# Mutating a helical minibinder against NEDD8

The starting design was a 77-residue helical minibinder with no reliably predicted position on its target, the ubiquitin-like protein NEDD8. A model scored each interface in silico, so all structures and outcomes here were computed rather than measured.

Target sequence: MLIKVKTLTGKEIELDIESGDKVERIKEKVEEKEGIPPAQQRLIFAGKQMNEDKTAADYKVVGGSVLHLVLALRGGC

Starting binder: SMLRKELLNNIKKIKLPDQLRLAVEIVAEDLGHNPKKYRHPDYEKFVKDPEALYNLLKSKFPRDMEYVLKIFEVFAQ

Here is the predicted structure of the unmutated complex.
Amino acid sequence: MLIKVKTLTGKEIELDIESGDKVERIKEKVEEKEGIPPAQQRLIFAGKQMNEDKTAADYKVVGGSVLHLVLALRGGC
Amino acid sequence: SMLRKELLNNIKKIKLPDQLRLAVEIVAEDLGHNPKKYRHPDYEKFVKDPEALYNLLKSKFPRDMEYVLKIFEVFAQ
Repeated sequence: MLIKVKTLTGKEIELDIESGDKVERIKEKVEEKEGIPPAQQRLIFAGKQMNEDKTAADYKVVGGSVLHLVLALRGGC
Repeated sequence: SMLRKELLNNIKKIKLPDQLRLAVEIVAEDLGHNPKKYRHPDYEKFVKDPEALYNLLKSKFPRDMEYVLKIFEVFAQ
């Protein structure tokens, strides 16, 4: 299914994901397109920060959904 | 000014205490503060009085209010 990831600068990237994909995998796909390490990524959907161990289906992400990417200034860990 | 008006408008749009809390925690963490200190404020009170939250944010993050605005815009979408 096709989704969009929107950054704070207004840039939108399109990803093709599966409903069973973990949020971790979605962050890896963002890295492939943008070069941003997953540890620096926060994905927000429907006002909730997405947990890496959950799936797109767990957050009810569907085709045409817009995820918001907020970069962690201090990095992950 | 314009930043103050935009931030207050976004706080009003969010309407949900848990989402206001998450937005403040993200700002705090990214700016090197302890996010746990921002879990205790009464966010139900801030839903009713957005100016109080604005004043808190300006008091705690006076040099980073553009970043605060950007994070709140994500949740006001």

Each candidate was built on and compared with the reference, meaning the best design up to that point. All mutations were in the binder.

## Side chains on helices 2 and 5

The first candidate, L22H in helix 2, scored below the starting design. It traded an aliphatic side chain for a polar ring, but neither design could be placed reliably, so no contact explained the drop.

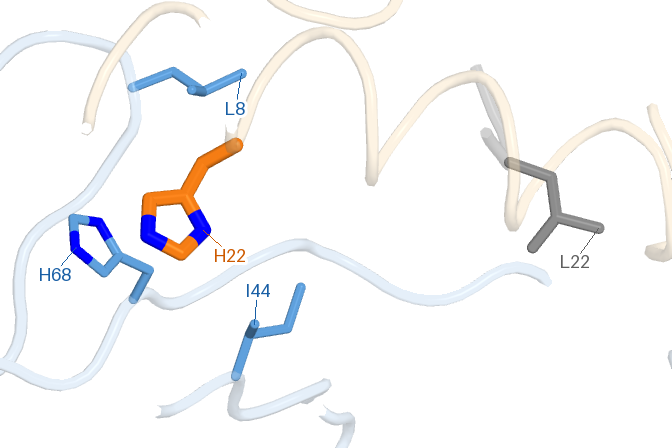
L22H beside target L8, I44 and H68, with the old binder laid onto the new pose, the old side chain gray, the new one orange and target residues blue. Each close-up shows one of several predicted models, with close polar atoms joined by dashes; the text goes by what most predictions agree on, which may be fewer bonds.

I26D with D30N, both in helix 2, was also inferior by the score. The binding mode remained unresolved. Putting a charge in place of a hydrophobic residue may have been costly, though the two mutations were not separated.

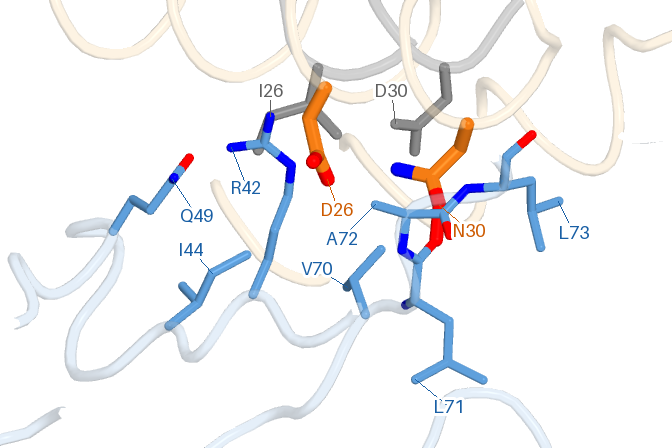
I26D and D30N near target R42, I44, V70 and L73.

V74E, in helix 5, scored below the reference too. It likewise replaced a nonpolar residue with an acid, and gave no dependable pose to interpret.

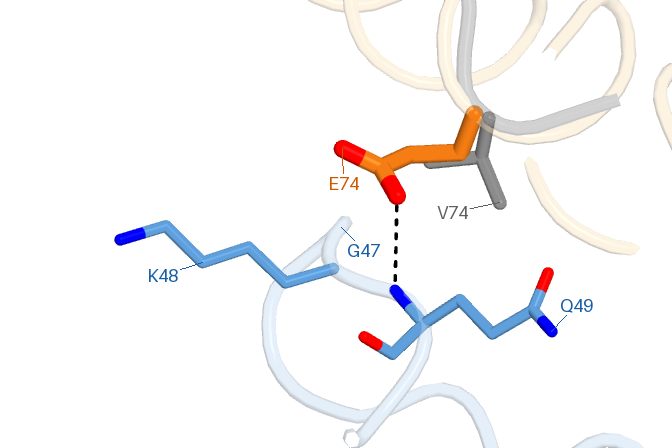
V74E near target G47, K48 and Q49, with the old binder superposed on the new pose.

D30G in helix 2 scored above the starting design and became the reference. The binder now took a defined position, with G30 just grazing target L73 and helices 2 and 5 facing NEDD8's hydrophobic patch of L8, I44 and V70. Removing the aspartate plausibly spared the cost of burying a charge against the target's C-terminal tail.

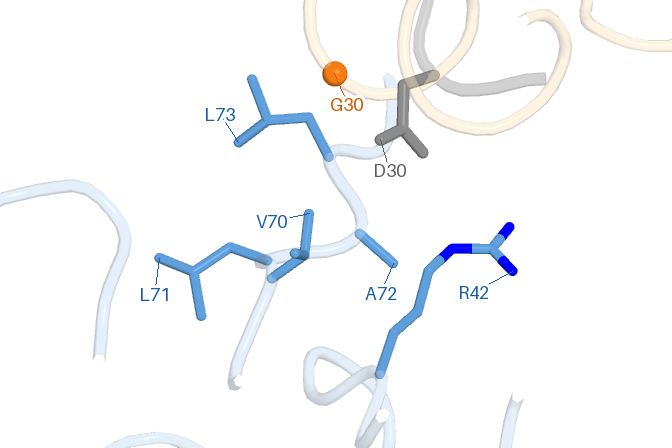
D30G with target R42, V70, L71, A72 and L73.

## Around the target's L8, I44 and V70

Q19A in helix 2 with I71W in helix 5 scored far below the reference. Binder Q19 had hydrogen-bonded to the backbone of target G47, and binder I71 had rested against target L8 and V70. Alanine cannot make that side-chain bond, and tryptophan may have been too bulky. Either could explain why the candidate had no settled pose.

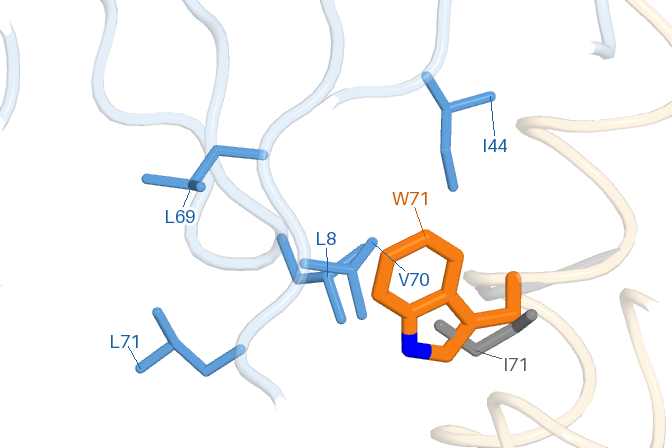
I71W near target L8, I44 and V70, with the candidate laid onto the earlier pose.

The helix 5 mutation V74S was inferior by the score. The valine had packed against target I44 and H68, whereas the serine version could not be placed with confidence. A small hydroxyl-bearing side chain probably covered this largely nonpolar part of the sheet poorly.

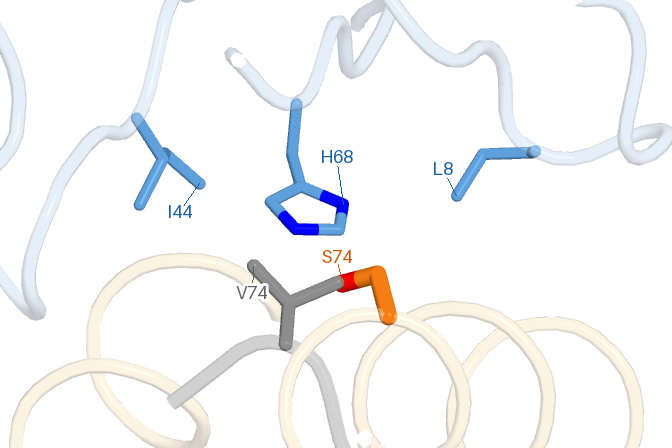
V74S beside target L8, I44 and H68.

## The target's tail and the adjoining patch

G30N scored about level with the reference, so glycine stayed. Where glycine had only brushed target L73, asparagine hydrogen-bonded to the backbone of target L71, while binder E29 lost its packing on target A72. The gain and loss may have cancelled. Since asparagine is close to aspartate in size, the result suggested that charge had been the trouble with the original D30.

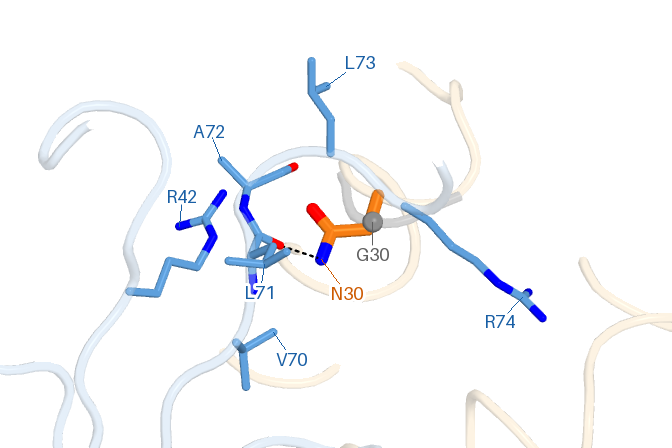
G30N with target R42, L71, A72 and L73.

G30V combined with I71V scored below the reference and left the pose uncertain. One mutation put a branched side chain beside target L73, and the other shortened the residue lying on target L8 and V70. Crowding at the first site or looser packing at the second could have been responsible.

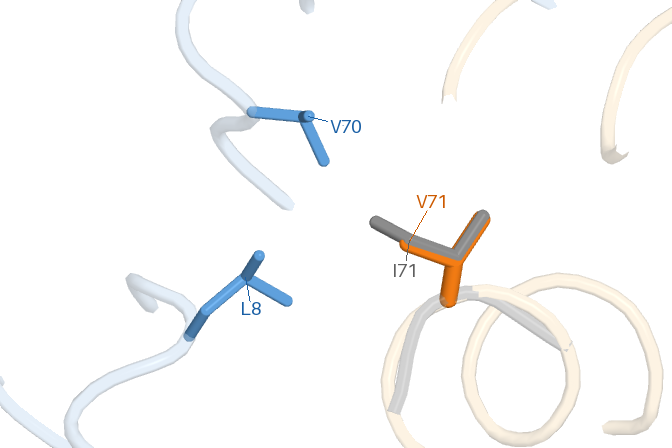
I71V near target L8 and V70, with the candidate superposed on the earlier pose.

On its own, G30I was inferior by the score. Glycine's light contact with target L73 gave way to an unresolved binding mode. Isoleucine branches right next to the backbone and lacks asparagine's hydrogen-bonding amide, so it may have obstructed the tail with nothing to offer in return.

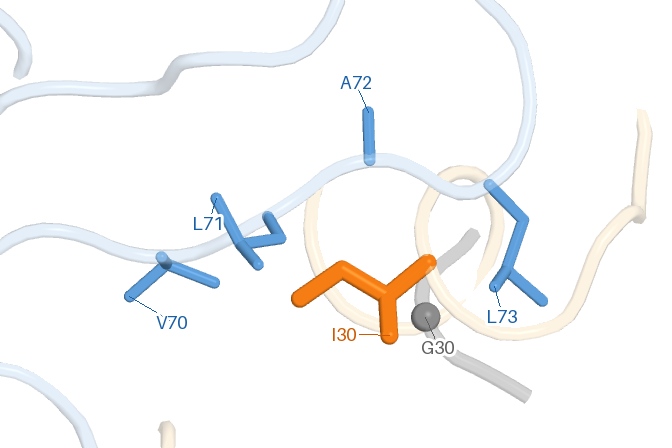
G30I beside target V70, L71, A72 and L73.

The candidate carrying E29W in helix 2 and V74N in helix 5 fell far below the reference. Binder E29 had formed salt bridges with target R42 and R74 and leaned on A72, while binder V74 had covered target I44 and H68. No reliable pose remained, perhaps because charge pairing and nonpolar packing were disturbed together.

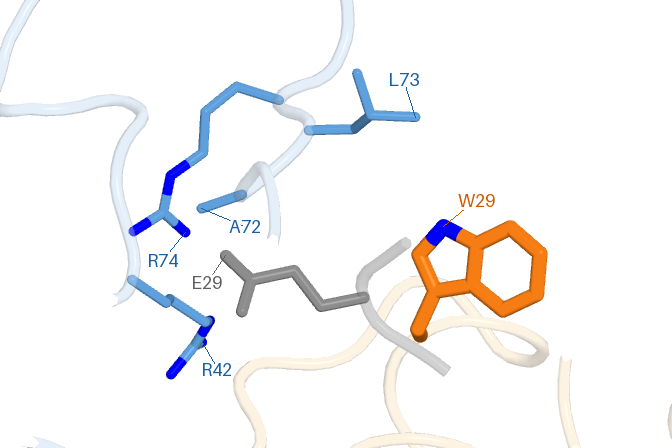
E29W near target R42, A72, L73 and R74, with the candidate placed on the earlier pose.

I71W with F75I, a turn apart on helix 5, was far inferior by the score. Binder I71 had contacted target L8 and V70, and binder F75 had lain over target I44 and G47. The model could not place the mutant reliably. Both candidates containing W71 fared very badly, consistent with crowding, but neither tested it alone.

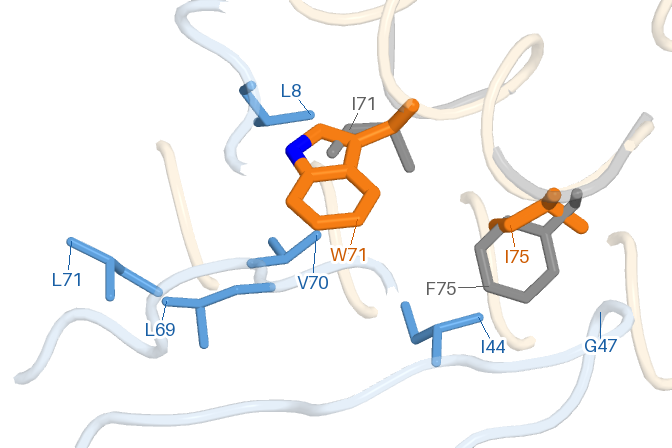
I71W and F75I near target L8, I44, G47 and V70, with the candidate laid onto the earlier pose.

G30Y paired with the helix 5 mutation K70A scored below the reference. Binder G30 and K70 had only skimmed target L73 and L8, respectively, yet the pose became uncertain. A large ring beside the tail was a plausible cause, although losing the lysine may also have mattered.

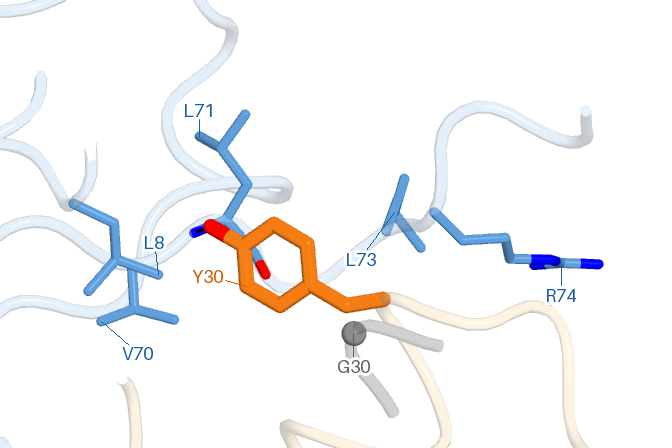
G30Y with target L8, V70, L71, L73 and R74.

## Across the target's sheet

I26V in helix 2 with V74I in helix 5 was superior by the score, and both mutations were carried forward. The binder shifted, so that V26 met target I44 where I26 had met R42. Binder I74 kept the contacts with target I44 and H68, using a slightly larger side chain.

Elsewhere, binder L22 gained packing on target K48, binder E29 moved its packing from target A72 to R42, and binder G30 formed a backbone-to-backbone hydrogen bond with target L73. Removing a carbon from one helix and adding one to the other may have seated the pair better, but neither mutation could be credited alone.

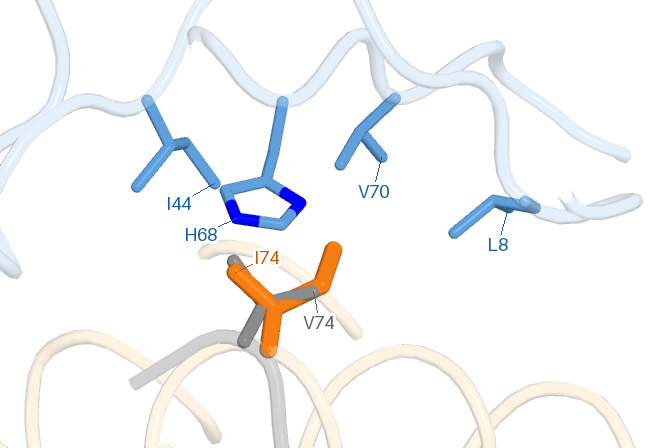
V74I beside target L8, I44, H68 and V70.

E29D with K70R scored above that design and became the new reference. Both mutations preserved charge and contacts: binder D29 still packed against target R42 and formed a salt bridge with it, and binder R70 lay on target L8 as the lysine had. On helix 5, Y67 gained packing on target V70 while I71 lost contact with target L8. The benefit may have come from this small repacking, with each mutation's share unknown.

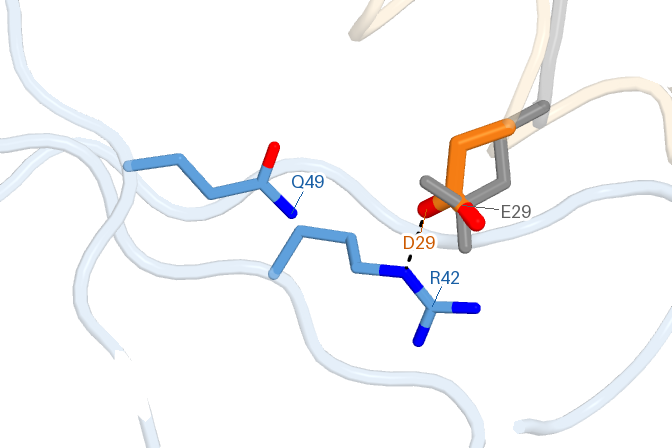
E29D with target R42 and Q49.

V26T, together with Q77D at the binder's C-terminus, scored far below the reference. Valine had packed on target I44, but threonine only grazed I44 and V70. Binder D77 did not keep glutamine's faint contact with target H68. The binder also moved, losing its Q19 hydrogen bond to target G47 and the packing of its D29 and Y67 on target R42 and V70. Threonine is shaped much like valine, so a hydroxyl facing the hydrophobic patch was a reasonable suspect, though the added charge could not be excluded.

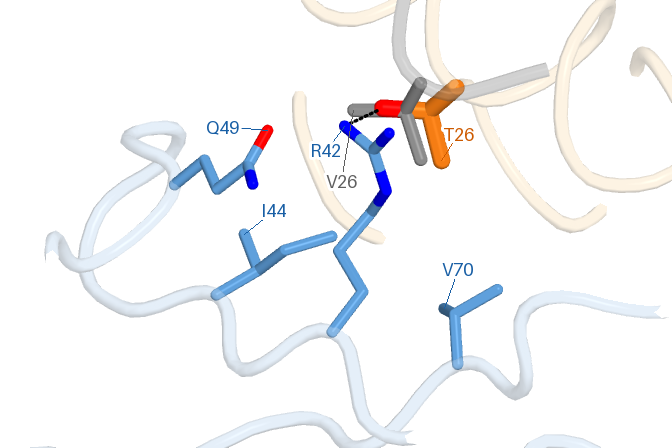
V26T near target R42, I44, Q49 and V70.

## The rim and centre of the interface

G32W, in the loop after helix 2, was far inferior by the score. The glycine's backbone had hydrogen-bonded to that of target R74, and the tryptophan version had no trustworthy pose. Glycine allows turns and close approaches that are difficult for other residues, which this loop may have needed to meet the tail.

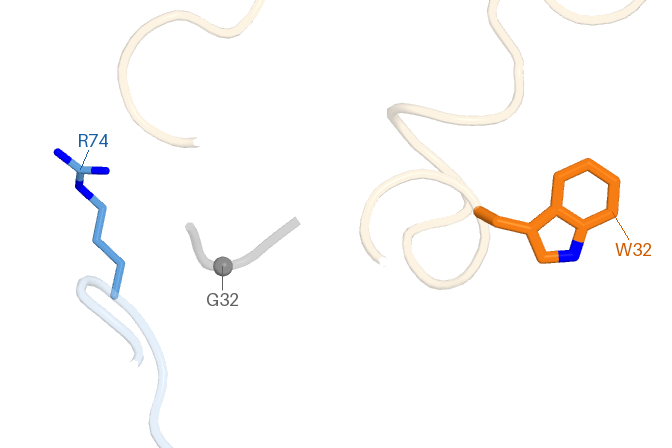
G32W beside target R74, with the candidate superposed on the earlier pose.

I71L in helix 5 scored far below the reference. Leucine still packed on target V70, but contacts changed along helix 2. Binder V26 left target I44 for R42 and V70, and binder L22 picked up target Q49. Binder G30 lost a backbone hydrogen bond to target R74, and binder L31 came off target L73. Simply moving the side chain's branch point appeared to disturb the fit of the neighbouring helix.

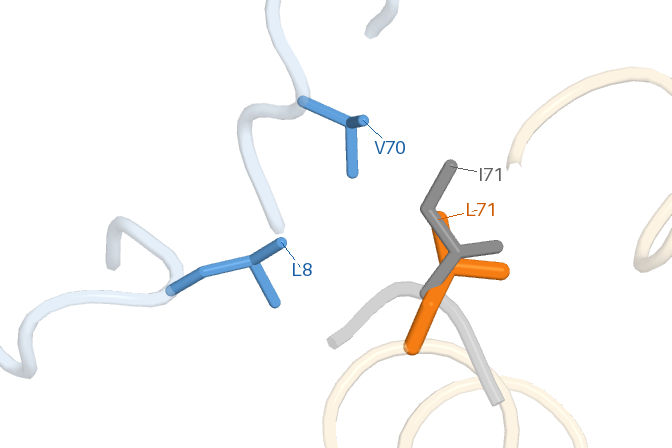
I71L with target L8 and V70.

K60R, in helix 4, scored above the reference and was kept. Neither lysine nor arginine made a lasting contact with NEDD8, and the only change was that binder D29 stopped packing on target R42, while keeping its salt bridge. The contacts did not explain the gain.

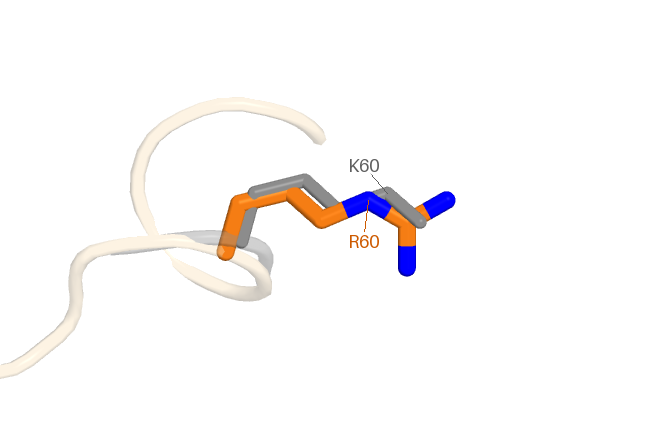
K60R, with no target residue close enough to be drawn.

G30Y with I71M was far inferior by the score. Binder Y30 packed on target L8 and V70 in place of glycine's backbone hydrogen bonds to L73 and R74, while binder M71 stayed on target V70. In the shifted pose, binder V26 traded target I44 for R42, and binder Q19 and L22 lost their packing on target G47 and K48. The ring's new contacts probably failed to repay the lost backbone pairing, although methionine may have contributed to the drop.

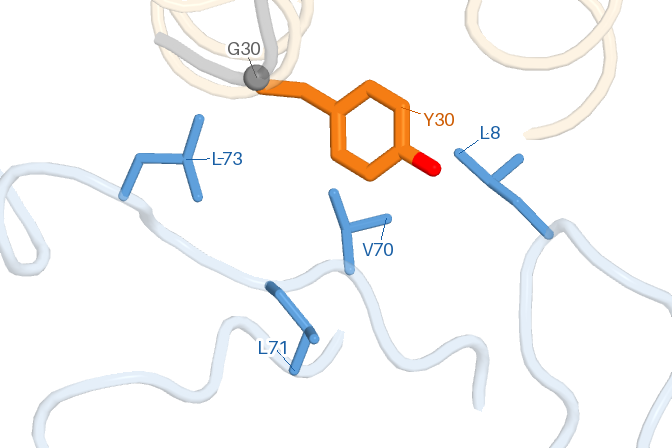
G30Y near target L8, V70, L71 and L73, with the old binder laid onto the new pose.

## The whole interface

The best design was the K60R candidate, which carried I26V, E29D, D30G, K60R, K70R and V74I. It scored far above the start, and its interface was predicted with moderate confidence.

Final binder: SMLRKELLNNIKKIKLPDQLRLAVEVVADGLGHNPKKYRHPDYEKFVKDPEALYNLLKSRFPRDMEYVLRIFEIFAQ

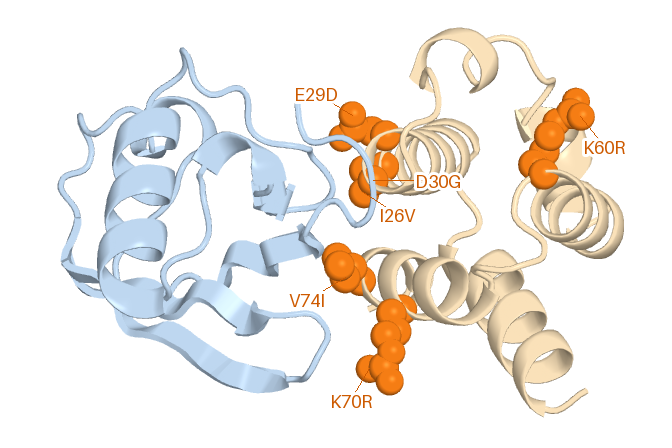
The final complex, with the target pale blue, the binder pale orange and side chains that differ from the start as orange spheres.

The predictions favored closely fitted nonpolar side chains over NEDD8's hydrophobic patch. Binder V26 sat on target I44, binder I71 on V70, binder I74 on L8, I44 and H68, and binder F75 on I44 and G47. The binder's aromatic Y67 covered target L8, V70 and L73 and hydrogen-bonded to the backbone of target L71. Binder L22, L31 and R70 added packing on target K48, L73 and L8, respectively.

Around that patch, the favored design paired acids with arginines, binder D29 with target R42 and binder D64 with target R74, and used its Q19 amide to reach the backbone of target G47. Glycines at binder positions 30 and 32 bonded backbone to backbone with the target's tail.

The predictions argued against an acid or a bulky hydrophobic residue at binder position 30, tryptophan at 32, polar residues at 74, and even leucine in place of I71. Polar residues at 26 and replacements of Q19, F75 or the acid at 29 also looked unfavorable, but that evidence came only from paired mutations.